The target is a DUF6984 family protein from Xanthomonas campestris. Its binding site is a set of β-strands bearing charged, polar and hydrophobic side chains, bordered by loops.

Target sequence: MNMRALYEFEKNLIDRVAESISGEAGVQLRLDARAASAVDCYSDYSKVSFIIDGYERPLYRGQRQFPAEIRAFDSDEEELTLNLYGDSNGRLFELEVIRWGGGQVISPRWDSLSIF

Starting nanobody: EVQLVESGGGLVQPGGSLRLSCAASGFTFSDGSIAWFRQAPGKEREGVSGIRLNSGITYYADSVKGRFTISSDNAKNTVYLQMNSLRPEDTAVYYCARDEPTDSISFNEQHMDYWGKGTLVTVSS

Predicted starting complex, target first:
Amino acid sequence: MNMRALYEFEKNLIDRVAESISGEAGVQLRLDARAASAVDCYSDYSKVSFIIDGYERPLYRGQRQFPAEIRAFDSDEEELTLNLYGDSNGRLFELEVIRWGGGQVISPRWDSLSIF
Amino acid sequence: EVQLVESGGGLVQPGGSLRLSCAASGFTFSDGSIAWFRQAPGKEREGVSGIRLNSGITYYADSVKGRFTISSDNAKNTVYLQMNSLRPEDTAVYYCARDEPTDSISFNEQHMDYWGKGTLVTVSS
């Protein structure tokens, strides 16, 4: 399991979600993203886990979706839904990419990203 | 032992409605996810809708938004898919699947832990 820096599109996605969240939760999400490393959970881009430097997560995290609807298209034009999750303390936890047409995520077109 | 049993499939005319049920047993119905997938003859299985059991948050493929509604009745350990305004292209075997509440929960097909056997929906005049 290899940790990596966040990609620029990950930083941008998280920042845009944080913009849509009022108050302390949005501020915390931006701080978490600055302190985070990423782990790719699968060989495709279907799930990324985040590790926040200096933060000890609860034993059972119980994912909580940040309140944003995120959509994109894969390189073959298949629909993708993205879910950004926090843990039980609301701290940046995971990004899931759901490919509705089935099969593995190929290569998301990040210029197609829409956040509502 | 976890079991998922789909029911409610059948033959319906275009524009009609059906409600599918996914009855679950063998676990606590308090967290995790249940999702519906479908596979038409000669096509890859595709995602339809999903629900996070503890929060009730729902997800839909664009092709079914506004026509299908997923819901849960945690007291009955059952998830429903209400399918309205059905079209011939909705014809498929519909499967429910579950991802267990571990460190993370997924709605992706390749991440599902348990699958039902499917129920056939045919939309034809």
């Amino acid at each position: 399991m290899n940790m990596r820096a966040l990609y620029e599109f990950e930083k941008n996605l998280i920042d845009r979600v944080a913009e849509s969240i009022s108050g302390e939760a949005g501020v915390q999400l931006r701080l978490d993203a600055r302190a985070a490393s990423a782990v790719d959970c699968y060989s495709d881009y279907s799930k990324v886990s985040f590790i926040i430097d200096g933060y000890e997560r609860p034993l059972y995290r119980g994912q909580r979706q940040f309140p944003a609807e995120i959509r994109a298209f894969d390189s073959d034009e298949e629909e993708l839904t993205l879910n950004l999750y926090g843990d039980s303390n609301g701290r940046l936890f995971e990004l899931e990419v759901i490919r509705w047409g089935g099969g593995q995520v190929i290569s998301p077109r990040w210029d197609s990203l829409s956040i509502f | 032992e976890v079991q998922l049993v789909e029911s409610g499939g059948g033959l319906v005319q275009p524009g009609g409605s059906l409600r599918l049920s996914c009855a679950a047993s063998g676990f606590t119905f308090s967290d995790g996810s249940i999702a519906w997938f479908r596979q038409a003859p000669g096509k890859e299985r595709e995602g339809v809708s999903g629900i996070r059991l503890n929060s009730g948050i729902t997800y839909y493929a664009d092709s079914v938004k506004g026509r299908f509604t997923i819901s849960s009745d945690n007291a009955k350990n059952t998830v429903y898919l209400q399918m309205n305004s059905l079209r011939p292209e909705d014809t498929a075997v519909y499967y429910c699947a579950r991802d267990e509440p571990t460190d993370s929960i997924s709605f992706n097909e390749q991440h599902m832990d348990y699958w039902g056997k499917g129920t056939l929906v045919t939309v034809s005049s």

All structures and binding outcomes here are computational estimates, and none has been measured. Residues are numbered sequentially along each chain, not by an antibody scheme. Every mutation is in the binder, and each variant is compared with the current lead, initially the starting nanobody.

I105L and S106R alter CDR3, where the Ile105 backbone hydrogen-bonds to target Lys47 and Gln63, and Ser106 to target Glu96. The variant is predicted to bind far worse. It has no reliable pose, so crowding by the long arginine is only a possible explanation.

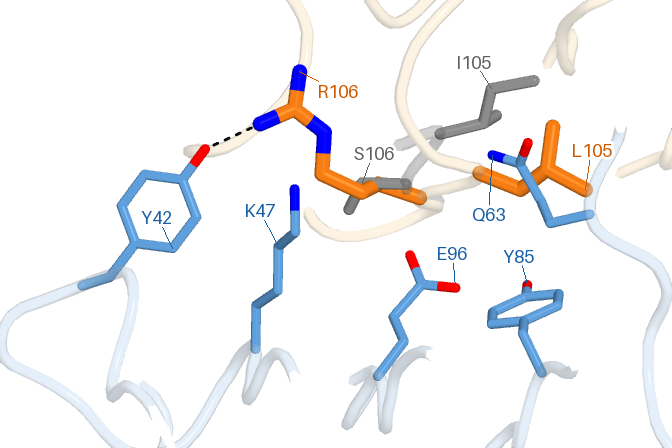
I105L and S106R near target Lys47, Gln63 and Glu96, with old side chains gray, new ones orange and target residues blue. Throughout, dashed lines are the polar contacts of just the one model drawn; the text counts only contacts that most of the models share.

Y59Q replaces a CDR2 tyrosine that hydrogen-bonds to target Gln65 and rests against Gln65, Asn83 and Trp100. The modelled interaction gets much stronger, and this variant becomes the current lead. Gln59 keeps the Gln65 bond, adds one to target Asn83 and reaches Ile98, although some hydrogen bonds elsewhere disappear. A flexible amide probably suits this partly polar patch better than a rigid ring.

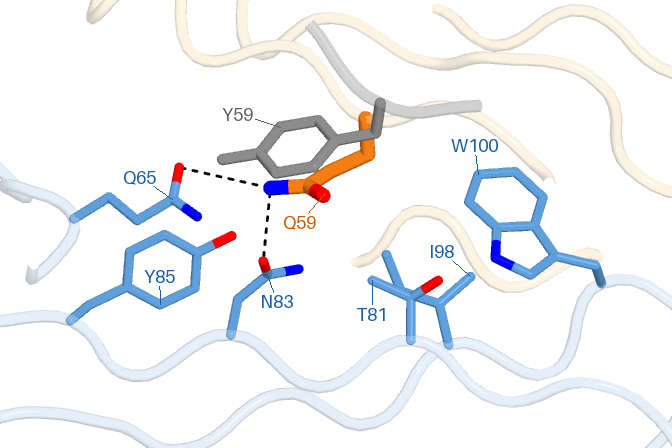
Y59Q among target Gln65, Asn83, Ile98 and Trp100.

S106Y and H111Y replace a serine that grazes target Lys47 and Glu96 and a histidine lying against target Tyr42. The variant underperforms badly in silico. No dependable pose emerges; one or both tyrosines may be too large.

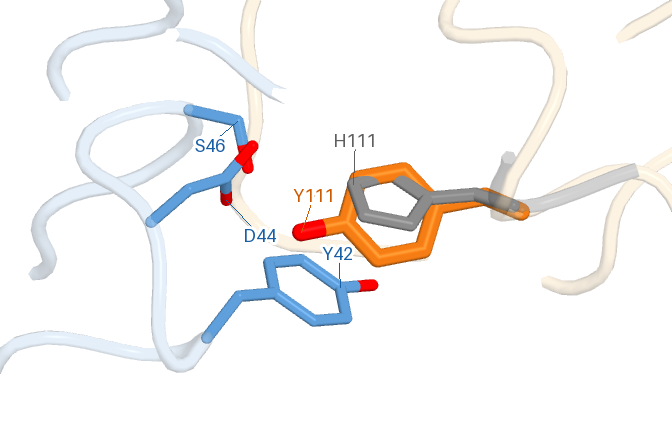
H111Y overlaid on the earlier design's pose, beside target Tyr42, Asp44 and Ser46.

Q59Y and I105T change the glutamine bonded to target Gln65 and Asn83 and the isoleucine whose backbone bonds to target Lys47. The predicted effect is negative. Tyr59 lacks the Asn83 hydrogen bond and the Ile98 contact, while the Thr105 backbone bonds to target Gln63 instead. Undoing Y59Q plausibly contributes, leaving the threonine's effect uncertain.

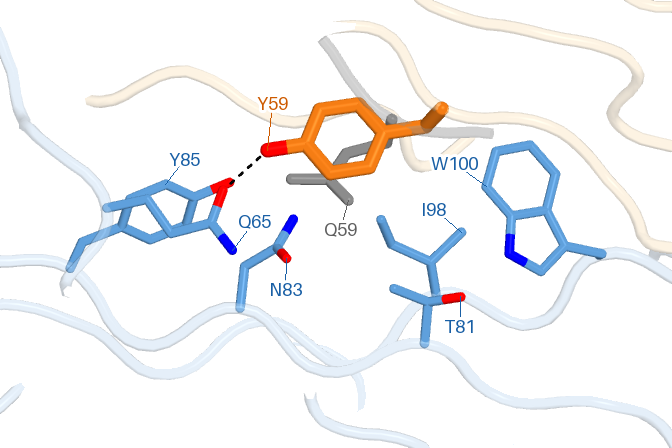
Q59Y with target Gln65, Asn83 and Trp100.

D103R and F107I modify CDR3. Asp103 only brushes target Gln63, Phe93 and Glu94, while Phe107 contacts target Ile98 and bonds through its backbone to Glu96. The pair is expected to enhance affinity, and both mutations are carried forward. Ile107 preserves those contacts, Arg103 skims target Tyr60 and Phe93, and binder Arg52 and Ser106 gain hydrogen bonds to target Tyr85 and Glu96, respectively. Removing a negative charge near Glu94 may help, as may a smaller residue at 107, but their effects cannot be separated.

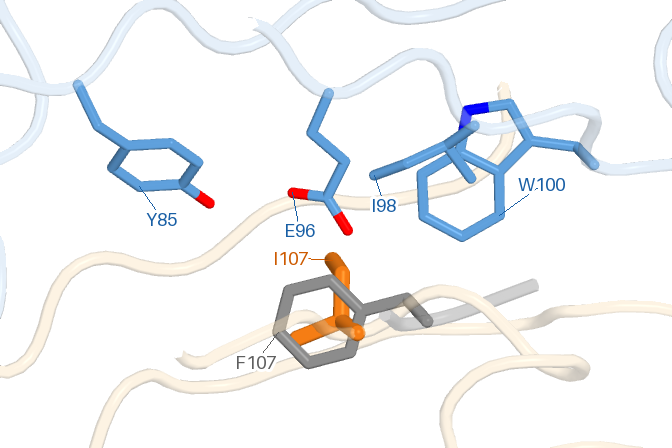
F107I beside target Tyr85, Glu96, Ile98 and Trp100.

T102Y and E109I affect peripheral residues: Thr102 lightly touches target Tyr60, and Glu109 target Gly102 and Gly103. The variant is predicted to bind worse. Tyr102 finds no stable partner, and Ile109 settles against Gly102. Losses elsewhere, including the salt bridge from binder Lys65 to target Glu69, may outweigh the added contacts.

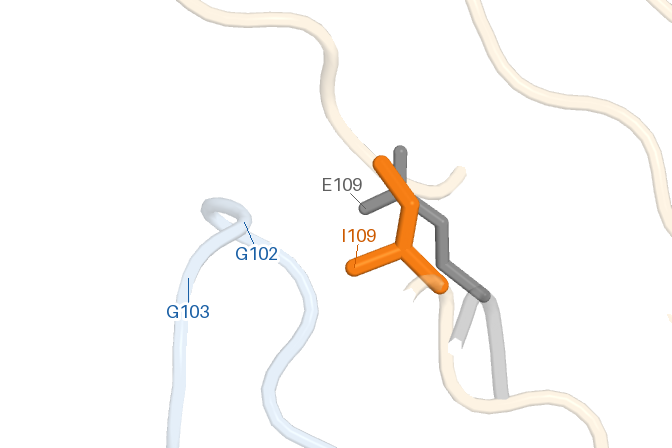
E109I next to target Gly102 and Gly103.

I105A and E109A shorten two side chains. In the current lead, Ile105 lies against target Gln63 and bonds to it through the backbone, while Glu109 hardly reaches the target. The variant outperforms in silico and becomes the current lead. The Ala105 backbone bonds to target Lys47, Tyr60 and Gln63, whereas Ala109 makes no lasting contact. Binder Asn54 and Asn108 also gain bonds to the target backbone at Arg61 and Arg99. A small residue at 105 probably lets the loop sit closer, though E109A may contribute.

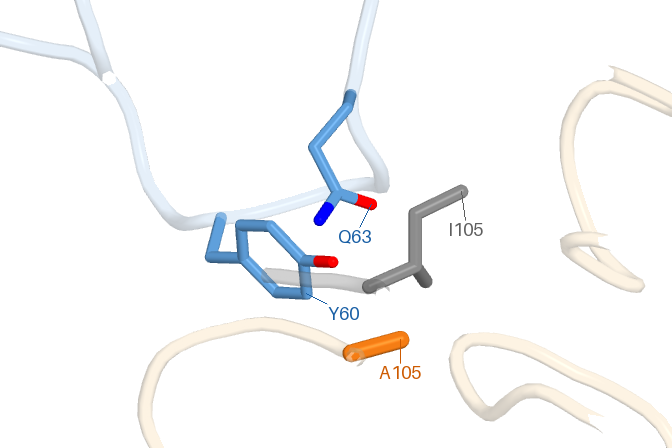
I105A with target Tyr60 and Gln63.

N108F and H111V replace the asparagine bonded to the backbone of target Val97 and Arg99, and the histidine that contacts target Tyr42 and bonds to Ser46. The modelled interaction gets much weaker. The pose is uncertain, but neither new side chain can form those hydrogen bonds, a likely cause.

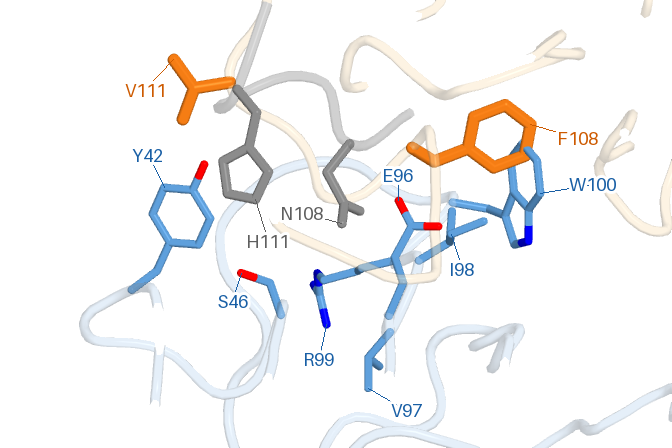
N108F and H111V overlaid on the earlier design's pose, near target Tyr42, Ser46, Val97 and Arg99.

S106N and I107R alter two residues that bond to target Glu96, the isoleucine through its backbone while also touching Trp100. The predicted effect is strongly negative. Asn106 turns to target Tyr42 and Ser46, and Arg107 gains a salt bridge to Glu96 and a hydrogen bond to Tyr85. However, binder Ala105 loses its bonds to target Lys47 and Gln63, suggesting that the new contacts come at the expense of the loop's fit.

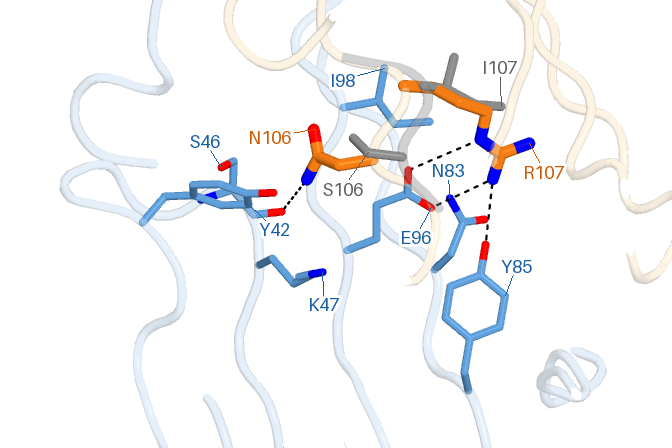
S106N and I107R among target Tyr42, Ser46, Tyr85 and Glu96.

N108L alone changes the asparagine bonded to the backbone of target Val97 and Arg99. It is expected to reduce affinity sharply. Leu108 contacts target Ile98 but makes neither bond, and backbone bonds from binder Ala105 to target Lys47 and from binder Ile107 to target Glu96 also vanish. The amide thus appears to anchor the neighbouring stretch of CDR3.

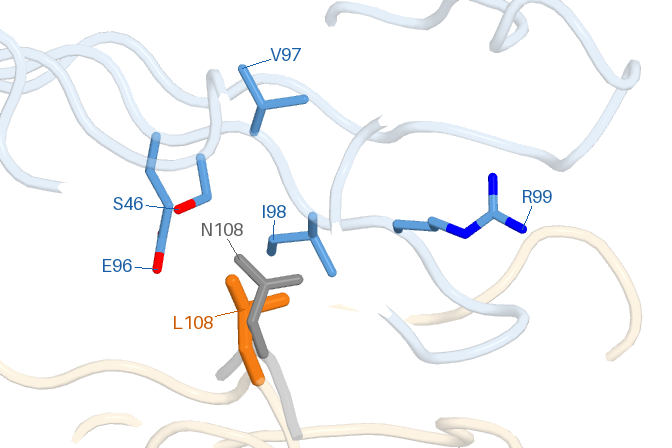
N108L beside target Val97, Ile98 and Arg99.

D99N neutralizes a CDR3 aspartate with no persistent target contact. The variant underperforms in silico. Asn99 has no such contact either, so the interface does not explain the result.

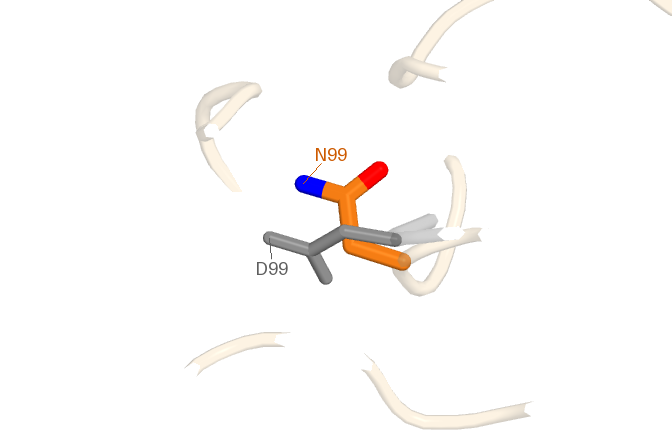
D99N, with no target residue close enough to draw.

R52N and Q59Y alter CDR2. Arg52 hydrogen-bonds to target Tyr85 and forms a salt bridge with Glu96; Gln59 bonds to target Asn83 and contacts Ile98 and Trp100. The modelled interaction weakens. Asn52 merely grazes target Gln63, and Tyr59 bonds to target Gln65 and Tyr85 in place of Asn83. Losing either the salt bridge or the Asn83 bond could be responsible.

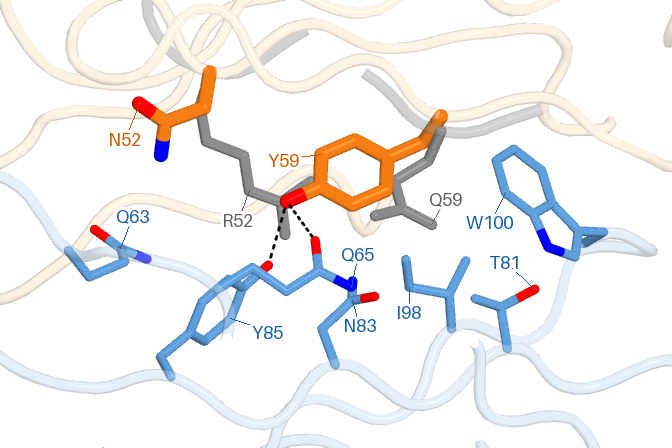
R52N and Q59Y with target Gln63, Gln65, Asn83 and Tyr85.

R103M and H111V replace an arginine that now contacts target Cys41 and bonds to Ser49, and the histidine engaging target Tyr42 and Ser46. The variant is predicted to bind much worse. Met103 scarcely reaches Ser49, and Val111 retains only the Tyr42 contact. Both positions lose hydrogen bonds, which probably matters even though binder Gln110 picks up target Ser46.

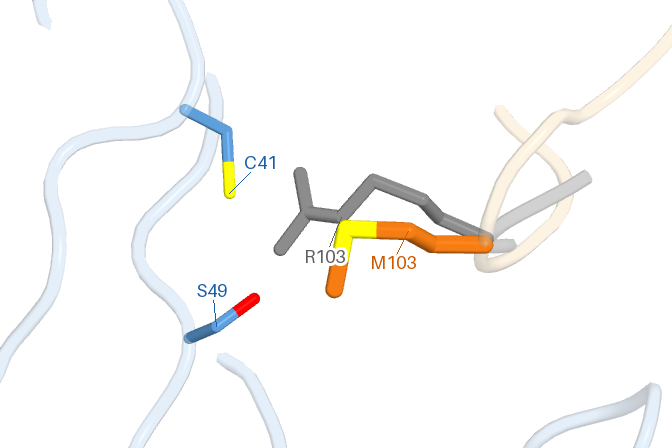
R103M near target Cys41 and Ser49.

R103W and S104L change the same arginine and a serine that hydrogen-bonds to target Lys47 and Glu94. The predicted effect is negative. Trp103 lies against target Tyr60, while Leu104 touches Lys47 and Glu94 but keeps only its backbone bond to Lys47. A hydrocarbon is probably a poorer partner than a hydroxyl for these charged residues, though the arginine's loss may also count.

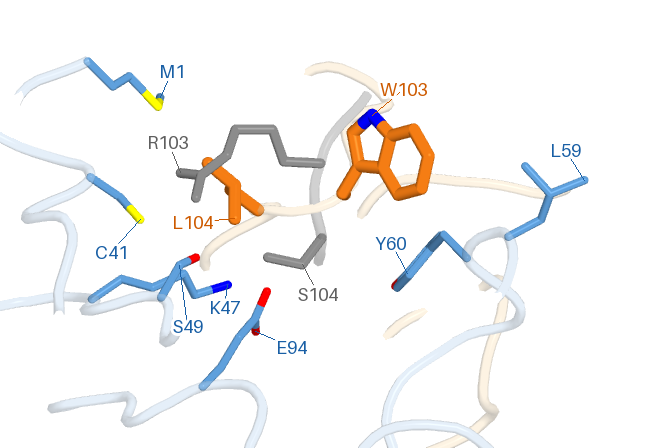
R103W and S104L among target Cys41, Lys47, Ser49, Tyr60 and Glu94.

N54Q and A105W enlarge an asparagine bonded to the backbone of target Arg61 and the alanine whose backbone bonds to target Lys47, Tyr60 and Gln63. The pair is expected to reduce affinity. Both new side chains rest on Tyr60 and those bonds disappear, suggesting that added bulk holds the binder away from this target loop.

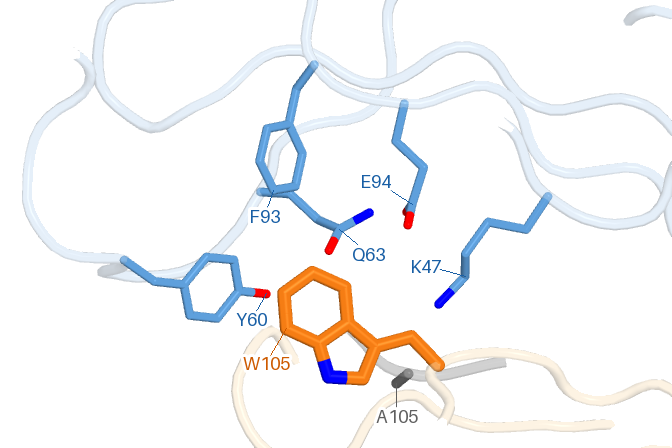
A105W beside target Lys47, Tyr60 and Gln63.

R52H and N108E change the arginine paired with target Tyr85 and Glu96 and the asparagine bonded to the backbone of target Val97 and Arg99. The modelled interaction becomes far weaker. Without a trustworthy pose the cause is conjectural: histidine may be too short and too weakly charged to keep the salt bridge, and glutamate may be repelled by target Glu96.

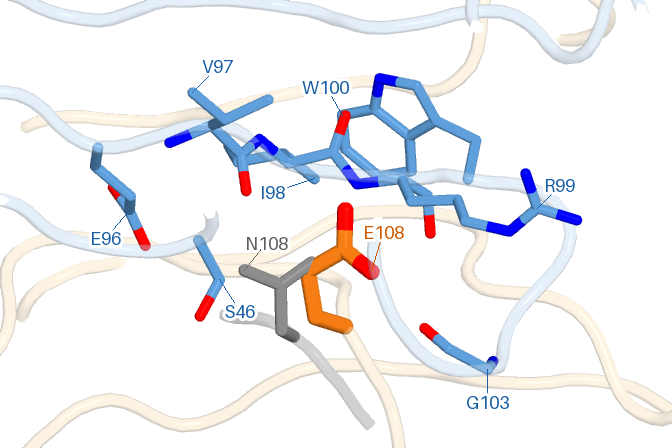
N108E overlaid on the earlier design's pose, near target Glu96, Val97 and Arg99.

A105F and H111M replace the alanine whose backbone bonds to target Lys47, Tyr60 and Gln63, and the histidine at target Tyr42 and Ser46. The variant underperforms by a wide margin in silico. Phe105 contacts target Tyr60 and Met111 contacts Tyr42, but neither retains a hydrogen bond. Nonpolar contact again seems an inadequate substitute.

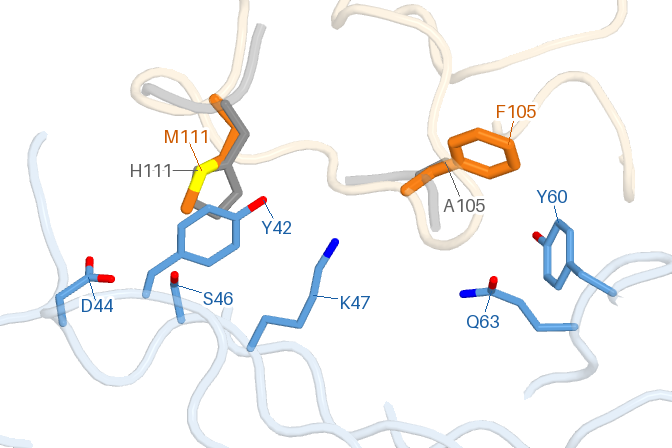
A105F and H111M with target Tyr42, Ser46, Lys47 and Tyr60.

S55Y and N108D alter a CDR2 serine that just reaches target Gln63 and the asparagine bonded to the backbone of target Val97 and Arg99. The variant is predicted to bind far worse, and its pose is unresolved. Aspartate matches asparagine in size but lacks its hydrogen-bond donor and adds a negative charge near target Glu96. That could explain the result, although the tyrosine may also play a part.

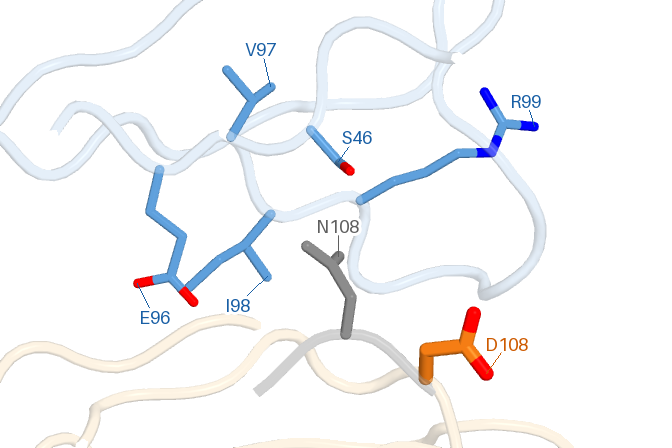
N108D beside target Glu96, Val97 and Arg99.

The best design overall carries Y59Q, D103R, I105A, F107I and E109A. It is predicted to bind far better than the starting nanobody, and its interface is modelled with confidence.

Final nanobody: EVQLVESGGGLVQPGGSLRLSCAASGFTFSDGSIAWFRQAPGKEREGVSGIRLNSGITQYADSVKGRFTISSDNAKNTVYLQMNSLRPEDTAVYYCARDEPTRSASINAQHMDYWGKGTLVTVSS

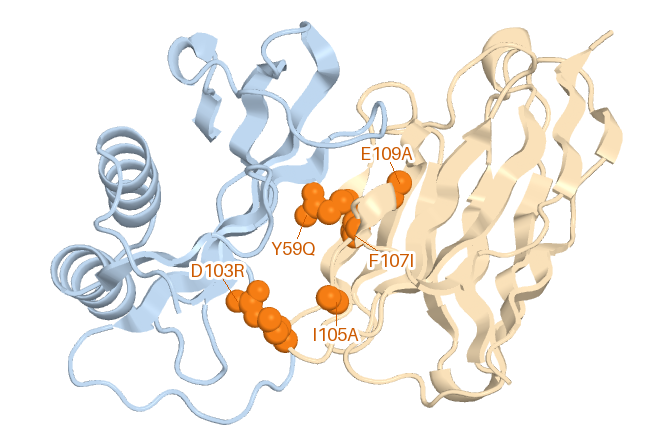
The whole final complex, with the target pale blue, the binder pale orange and the side chains that differ from the start as orange spheres.

Against this target, the predictions favor a closely fitting, hydrogen-bonded CDR3. Binder position 108 calls for asparagine, whose amide bonds to the backbone of target Val97 and Arg99; leucine alone is strongly disfavored there, as are the double mutants carrying phenylalanine or an acid. The other CDR3 interface preferences come from paired mutations and are less certain. They point to arginine at 103 for target Ser49, serine at 104 for target Lys47 and Glu94, and a small alanine at 105 that leaves its backbone free to bond. They also favor serine at 106 for target Glu96, an aliphatic residue at 107 near target Trp100, and histidine at 111 for target Tyr42 and Ser46. Alanine suffices at 109.

In CDR2, the clearest preference is glutamine over tyrosine at 59, where it bonds to target Asn83 and lies against Ile98 and Trp100. Binder Arg52, paired with target Tyr85 and Glu96, and binder Asn54, bonded to the backbone of target Arg61, also appear worth keeping. The framework adds salt bridges from binder Asp62 and Lys65 to target Arg71 and Glu69, respectively, though no variant changes those residues. The predictions argue against bulky side chains at binder positions 105 and 106, negative charge at 108, and trading CDR3 hydrogen bonds for nonpolar contact.